Designing a minibinder against a DUF4365 domain-containing protein

Our target is a DUF4365 domain-containing protein from Microbacteriaceae: MTSSTRLPAAPQLDLSSEKGRYGVTYLDALVTASGYDMSETRPGADLLASDMTVTFPEGAVRIQVKTTSRYALAATNERLTYTAKQHWVDGWSVAMCPVYFVVVVVPDVSDWVEHAIDGTRMVDTAAFWSRVDPTSFSPQNMAVAALRSQRVDAAALLQWQQDLIDGYSA

We start from this minibinder: RRYRLVTLEAPDEAGRPVELPFVADLQDPADRANIEFLARFLRENPERVGRALERGRRNIARYEARRR

A model of the two together, with the target as the first chain:
């Protein structure tokens, strides 16, 4: 039984800017829970995308975050594809550390958070990633995608950390 | 961002100082952290200094080519 028909309407959110902040907040929670730190490399020029830094004891990696409610979490297509902006590629090309493209899939804003008696949940939210190869971009191909087979979780963070360490030893 | 050429000095296996170039934004905390870690890593691993120099030179060449 629900009583949702009696609840006041949720405050109206600016979906584009709030969606971006929510996606970053979700990732920050995952990174913090693994014992690492995340910070903005610079404020996002795009309300739905952000340039973030994840810091490990061995140094830092960079991630470009895109948050969306357009893709269904249960869908089966492997690639969550976007057109990279030129300034993303320019920055990626000079990075001395690994760079990842991350897509956070969220529901519509009214469904983001559930306050249950046994705890508060970020509902139906997951993030997917891929490592960026800066040399793969050209005027004819600016596609970048996160892969549903690559979930952002504790194992992904260990992989990012290992990629960083491997880069020092190469 | 304001990237610029930065150099790091590290002794090689013979103890000779080597200047290693790379591109970084010193106002970026991540780049500062990576510079600090790299400096420590090379002091502890002098056999890696030659490869680090070669990698640094390639990265600068790539950076300069994309800016032109």
């Amino acid at each position: 039984m629900t009583s949702s028909t009696r609840l006041p309407a949720a405050p109206q959110l600016d979906l584009s800017s709030e969606k971006g902040r929510y996606g970053v907040t979700y990732l920050d929670a995952l990174v913090t829970a693994s014992g690492y730190d995340m910070s903005e490399t610079r404020p996002g020029a795009d309300l739905l995308a952000s340039d973030m830094t994840v810091t490990f004891p061995e140094g830092a990696v960079r991630i470009q975050v895109k948050t969306t409610s357009r893709y269904a979490l249960a869908a089966t297509n492997e690639r969550l594809t976007y057109t990279a902006k030129q300034h993303w590629v320019d920055g990626w090309s000079v990075a001395m550390c690994p760079v990842y493209f991350v897509v956070v899939v969220v529901p519509d804003v009214s469904d983001w958070v559930e306050h249950a008696i046994d705890g508060t949940r970020m509902v139906d939210t997951a993030a997917f990633w891929s490592r960026v190869d800066p040399t793969s971009f050209s005027p004819q191909n600016m596609a970048v995608a996160a892969l549903r087979s690559q979930r952002v979780d504790a194992a992904a963070l260990l992989q990012w950390q290992q990629d960083l360490i491997d880069g020092y030893s190469a | 961002r304001r990237y610029r050429l930065v150099t790091l000095e590290a002794p090689d296996e013979a103890g000779r100082p080597v200047e290693l170039p790379f591109v970084a934004d010193l106002q970026d905390p991540a780049d500062r952290a990576n510079i600090e870690f790299l400096a420590r890593f090379l002091r502890e691993n002098p056999e890696r200094v030659g490869r680090a120099l070669e990698r640094g030179r390639r990265n600068i060449a790539r950076y300069e080519a994309r800016r032109r």

Every structure here comes from a model, and every effect on binding is computed from it rather than measured.

Our first mutant is R1M/Y63F, in the binder's opening loop and second helix. The starting design, our baseline, has no reliable placement on the target, so neither residue has a known partner. With these edits, contact with the target should stay about the same. The mutant finds no clear placement either, and we keep the baseline.

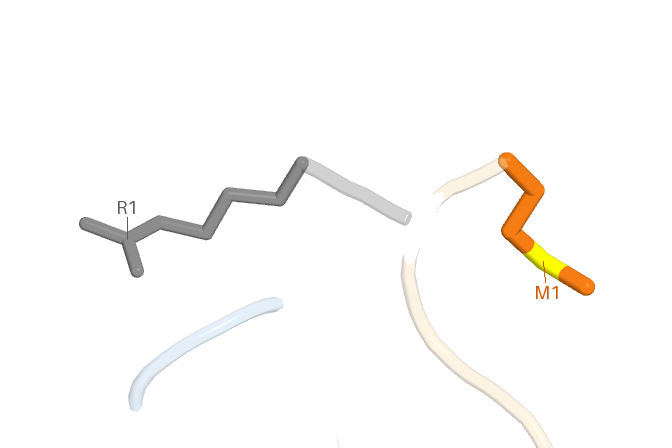
R1M, with the old binder overlaid on the new pose and no target residue near enough to draw; close-ups show old side chains in gray, new ones in orange and target residues in blue. Throughout, dashed lines are the polar contacts of just the one model drawn; some don't hold up in repeat predictions, and the text doesn't count them.

Next is R48Q/R55Y, which replaces two second-helix arginines, again without known partners. The model says this binder will bind worse. It remains unsettled on the target, so contacts cannot tell us why.

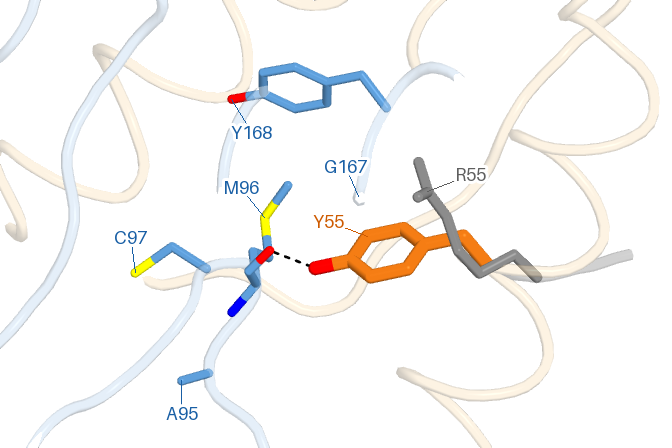
R55Y, with target residues A95, M96, C97, G167 and Y168.

Now take R48H/A52H, a turn apart on that helix, where we still have no contacts to go on. Binding is likely to be far better. A definite pose appears: H48 rests against target S169, while H52 lies against target Y168 and hydrogen-bonds to its backbone. Histidine offers both a flat ring and polar nitrogens, which plausibly suits this end of the target chain, though we cannot divide the credit. This becomes the baseline.

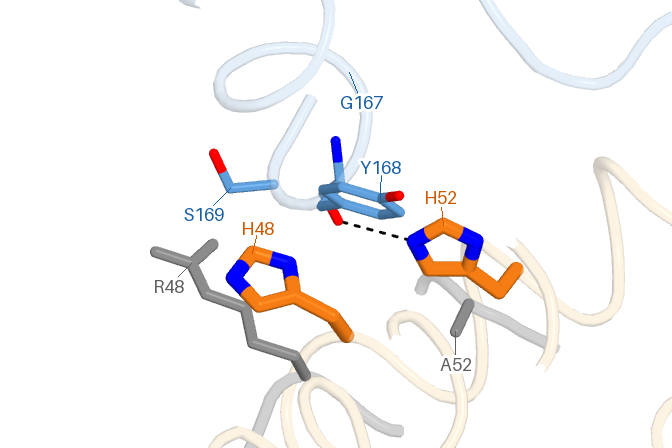
R48H/A52H, with target residues G167, Y168 and S169.

In R1Q/N34H, we change an arginine lying near the like charge of target R62, and a first-helix asparagine that touches target A60 and hydrogen-bonds to its backbone. The mutation is predicted to leave affinity about where it is. Q1 has no lasting partner, and H34 instead bonds to the backbone of target M96, touching M96 and Y168. One backbone bond may simply replace another. The baseline stands.

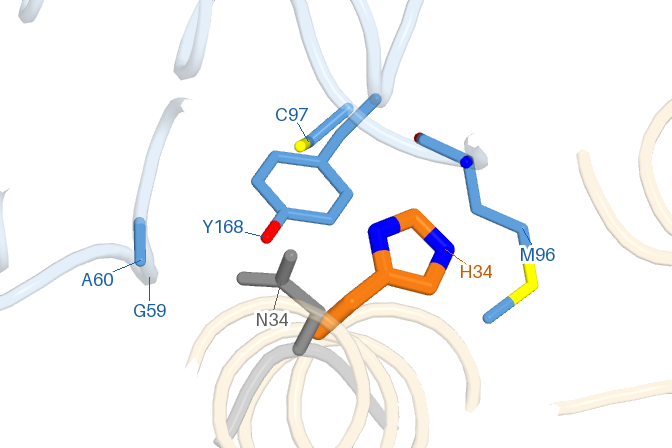
N34H, with target residues G59, A60, M96 and Y168.

Consider F37P/Y63F. In the first helix, F37 sits against target E58 and Y168; in the second, Y63 touches target V94. For this mutant, predicted association is strongly disfavored relative to the baseline. The model can no longer place the binder reliably. Proline removes the aromatic contact and lacks the backbone hydrogen a helix needs, making it the likelier culprit.

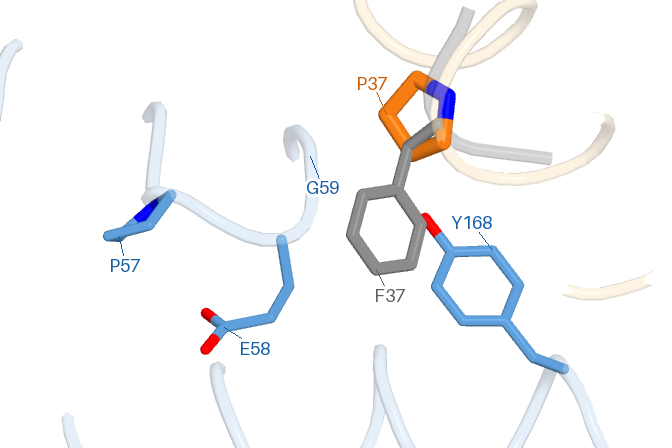
F37P, with target residues P57, E58, G59 and Y168.

N34E/F41L changes the asparagine bonded to target A60 and a first-helix phenylalanine lying against target Y168 and S169. With these edits, contact should weaken sharply. No dependable pose remains. Glutamate's side chain cannot donate a hydrogen bond as asparagine or histidine can, and leucine offers less surface than phenylalanine; either could matter.

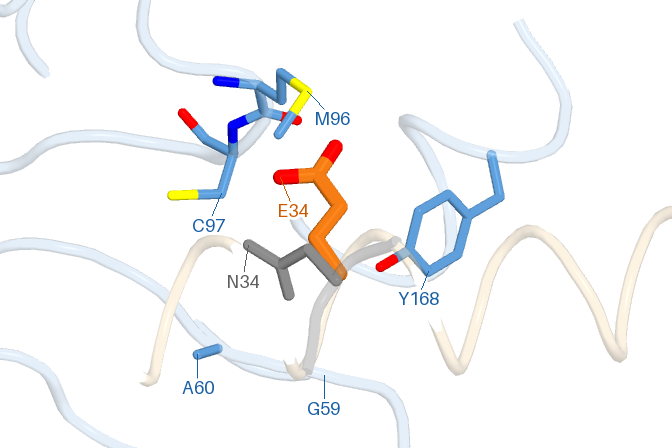
N34E, with target residues G59, A60, M96 and Y168.

We return to the second helix for R55W/R66Y. R55 hydrogen-bonds to the backbone of target G167, and R66 forms a salt bridge with target D90. The prediction is that this binder will bind much worse. Its placement becomes uncertain, perhaps because stiff rings cannot reach those polar partners as flexible side chains do.

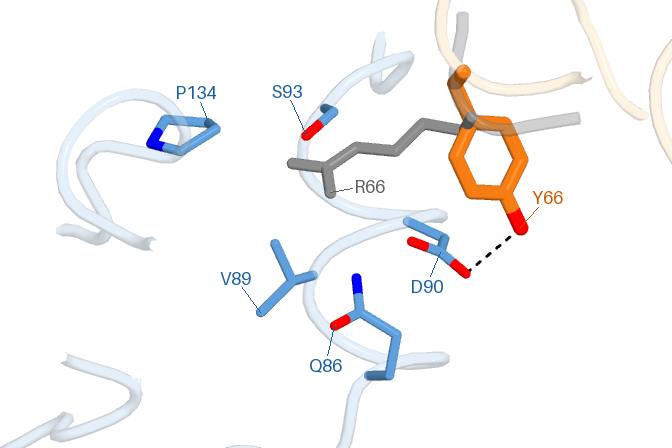
R66Y, with target residues V89, D90 and S93.

A30V/L38P falls in the first helix, where A30 touches target T53 and L38 touches target Y168. Binding is likely to be far poorer. Here too the pose dissolves. Proline probably disrupts the helix facing Y168, and valine, branched close to the backbone, also favors a helix less than alanine does.

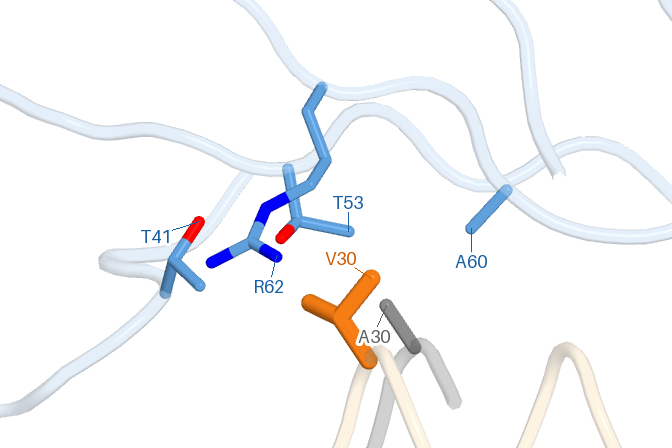
A30V, with target residues T41, T53, A60 and R62.

In F22G/F37L, we replace a second-strand phenylalanine resting on target M96, along with the ring beside target E58 and Y168. The mutation is expected to compromise affinity severely. The model settles on no clear pose. Both edits remove hydrophobic surface, and glycine may also loosen the strand.

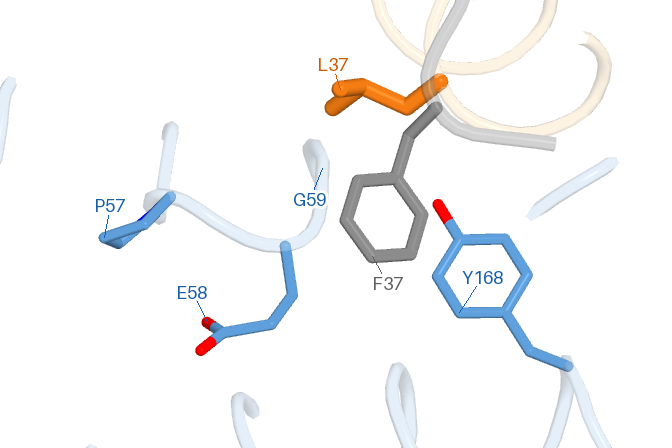
F37L, with target residues P57, E58, G59 and Y168.

Now N59R/R66Q, in the second helix. N59 bonds to the backbone of target V94 and touches M96, while R66 makes the salt bridge to target D90. For this mutant, predicted association is favored over the baseline. R59 lies along target V94 and M96 and bonds to the backbone of A95. Q66 stays against target D90, hydrogen-bonding to its backbone and to S93. Elsewhere, binder R1 gains contact with target T41 and R62, and binder Y3 bonds to that same R62. The broader contact seems to outweigh the lost salt bridge, and we adopt both edits.

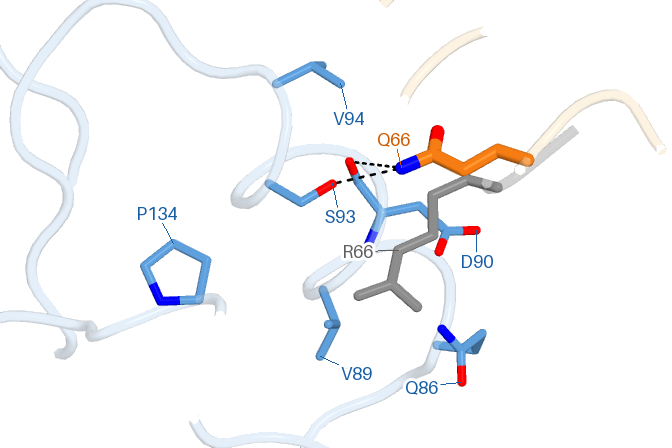
R66Q, with target residues D90, S93 and V94.

That brings us to R1K/A30R. In our new baseline, R1 bonds to target T41, forms a salt bridge with D51 and lies against R62, despite their like charges. A30 touches target T53. With these edits, contact should weaken greatly. K1 keeps only the unfavorable proximity to target R62, and R30, though it bonds to T53, brings more positive charge there. Lysine apparently cannot reproduce arginine's interactions, and repulsion may add to the cost.

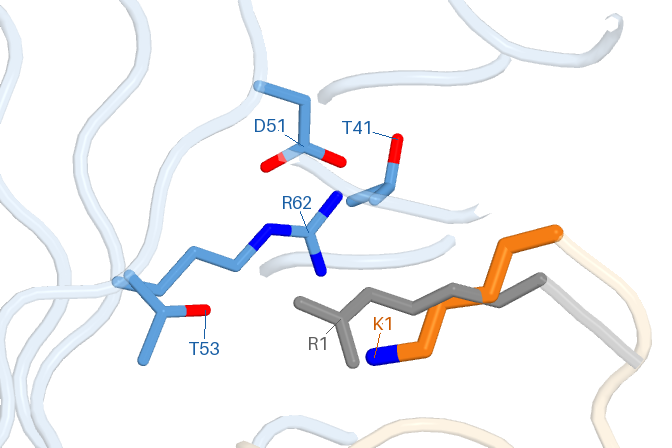
R1K, with target residues T41, D51, T53 and R62.

Next comes R51H/R59H. In the second helix, R51 bonds to the backbone of target S169 and A170, and R59 spans target V94 to M96. The model says this binder will bind worse. H51 touches A170 without those bonds, and H59 retains only V94. Binder R55 also trades its bonds to target G167 and A170 for one to the M96 backbone. The histidines seem to hold the target's backbone less well here.

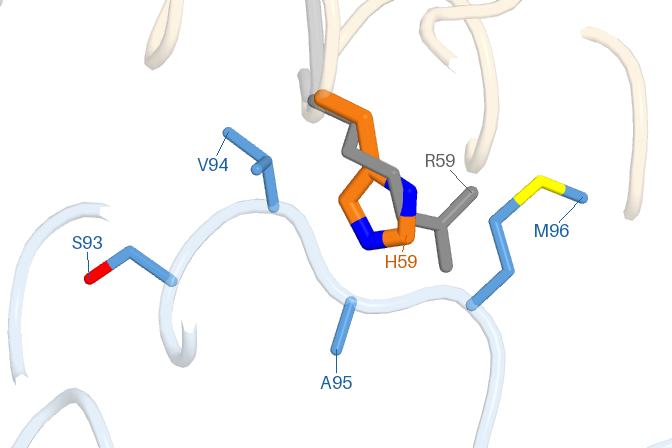
R59H, with target residues S93, V94, A95 and M96.

F37K/H48T replaces the ring against target E58 and Y168 and the histidine against target S169. Binding is likely to be poorer. K37 still touches E58 and Y168 and adds a bond to the backbone of target P57, but T48 makes no stable contact. Lysine's long chain may partly stand in for the ring, while threonine seems too short.

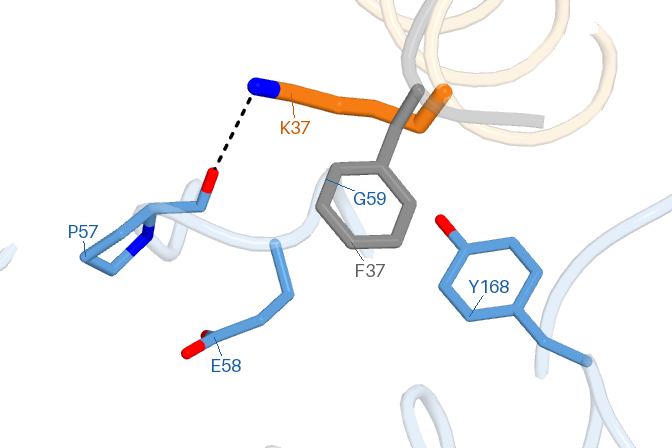
F37K, with target residues P57, E58, G59 and Y168.

With R1L/L38R, we change the arginine engaging target T41, D51 and R62, and the leucine on target Y168. The mutation is predicted to cut affinity sharply. L1 has no lasting partner, and binder Y3 loses its bond to target R62. R38 still touches Y168 and bonds to the backbone of target M96, and binder D25 gains a salt bridge to target R42. These gains apparently cannot offset releasing the opening loop and putting a charge in leucine's place.

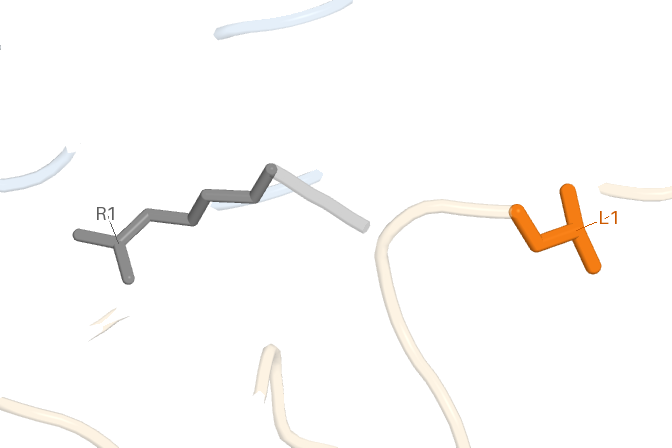
R1L, with the old binder overlaid on the new pose and no target residue near enough to draw.

L38Y/Y63S alters the same leucine on target Y168 and a tyrosine that now only grazes target V94. For this mutant, predicted association is strongly disfavored. Both new residues keep those partners, and binder D28 and D31 gain salt bridges to target R62. However, binder R1 loses its packing on target T41, N34 on A60, and R59 on M96. The bulkier ring at position 38 may push the binder out of register.

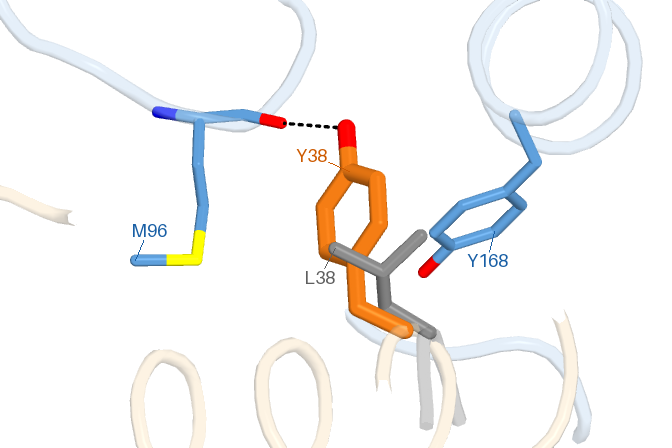
L38Y, with target residues M96 and Y168.

F37L/L38Q changes the neighbors that both touch target Y168, with F37 also reaching E58. With these edits, contact should weaken greatly. L37 leaves both partners for target G59, while Q38 stays on Y168 and bonds to the backbone of target M96. Binder F41 and R51 lose their hold on target S169. Once more, an added hydrogen bond seems a poor exchange for hydrophobic fit around Y168.

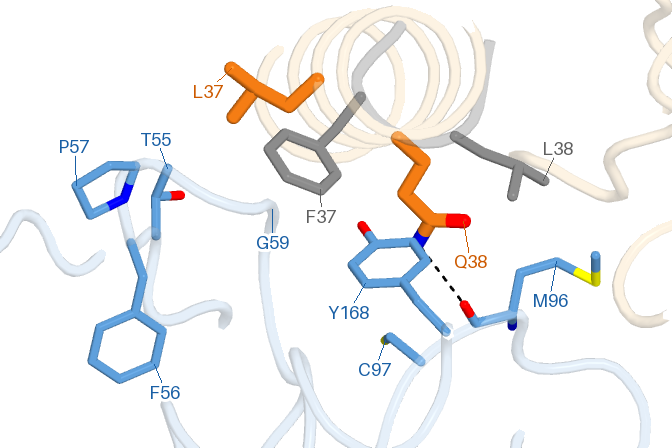
F37L/L38Q, with target residues P57, G59, M96 and Y168.

Now consider R51S/Y63W. R51 touches target A170 and bonds to the backbone there and at S169, while Y63 grazes target V94. The prediction is that this binder will bind better. S51 keeps a bond to the A170 backbone, W63 still only brushes V94, and binder R55 now rests against A170. The small serine may make room for R55, though the contacts say little about tryptophan's share. We keep both edits.

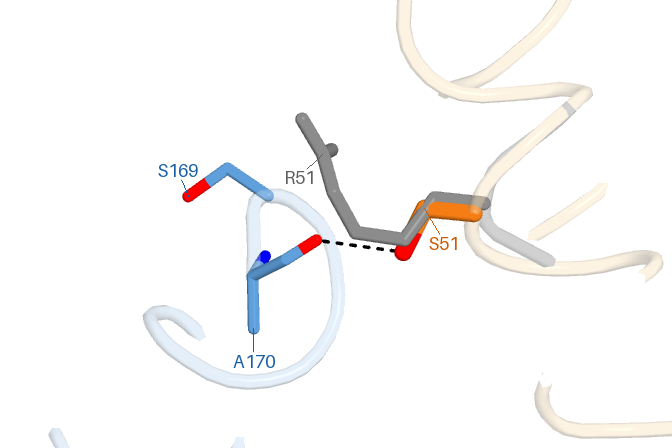
R51S, with target residues S169 and A170.

Our best design therefore carries R48H/R51S/A52H/N59R/Y63W/R66Q. It has a confident modelled interface and is predicted to bind far better than the start: RRYRLVTLEAPDEAGRPVELPFVADLQDPADRANIEFLARFLRENPEHVGSHLERGRRRIARWEAQRR

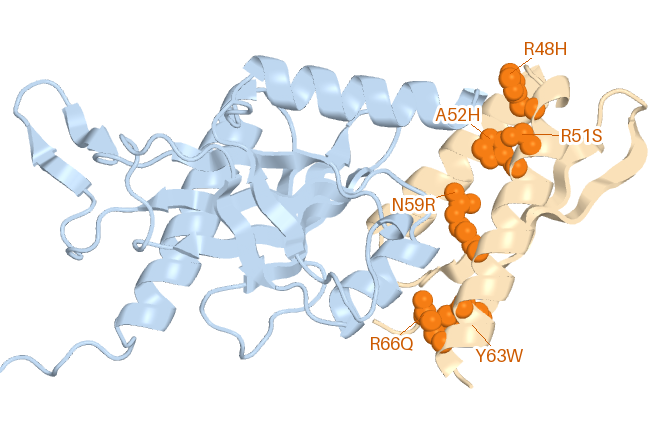
The whole final complex, with the target in pale blue, the binder in pale orange and side chains that differ from the start as orange spheres.

So what does this target want? Our edits all come in pairs, so preferences at single positions are inferences. The predictions favor a hydrophobic face around target Y168, made of binder F37, L38 and F41, with F22, V23 and I35 covering target V94 and M96. Nearby, position 34 appears to need a hydrogen-bond donor, and position 30 a small residue against target T53.

Along the second helix, they favor side chains that pack while engaging the target's backbone. H48, H52, a small polar S51 and a long R55 meet target G167 to A170. R59, the binder's own R62 and Q66 meet target D90 and S93 to M96. In the opening loop, they favor arginine at position 1 beside target T41 and D51, with Y3 bonding to target R62.

The predictions argue against proline in the first helix, replacing L38, giving up the rings at 22, 37 and 41, putting rings at 55 or 66, and adding positive charge near target R62. In these models, a new hydrogen bond or salt bridge is seldom worth disturbing the packing around target M96 and Y168.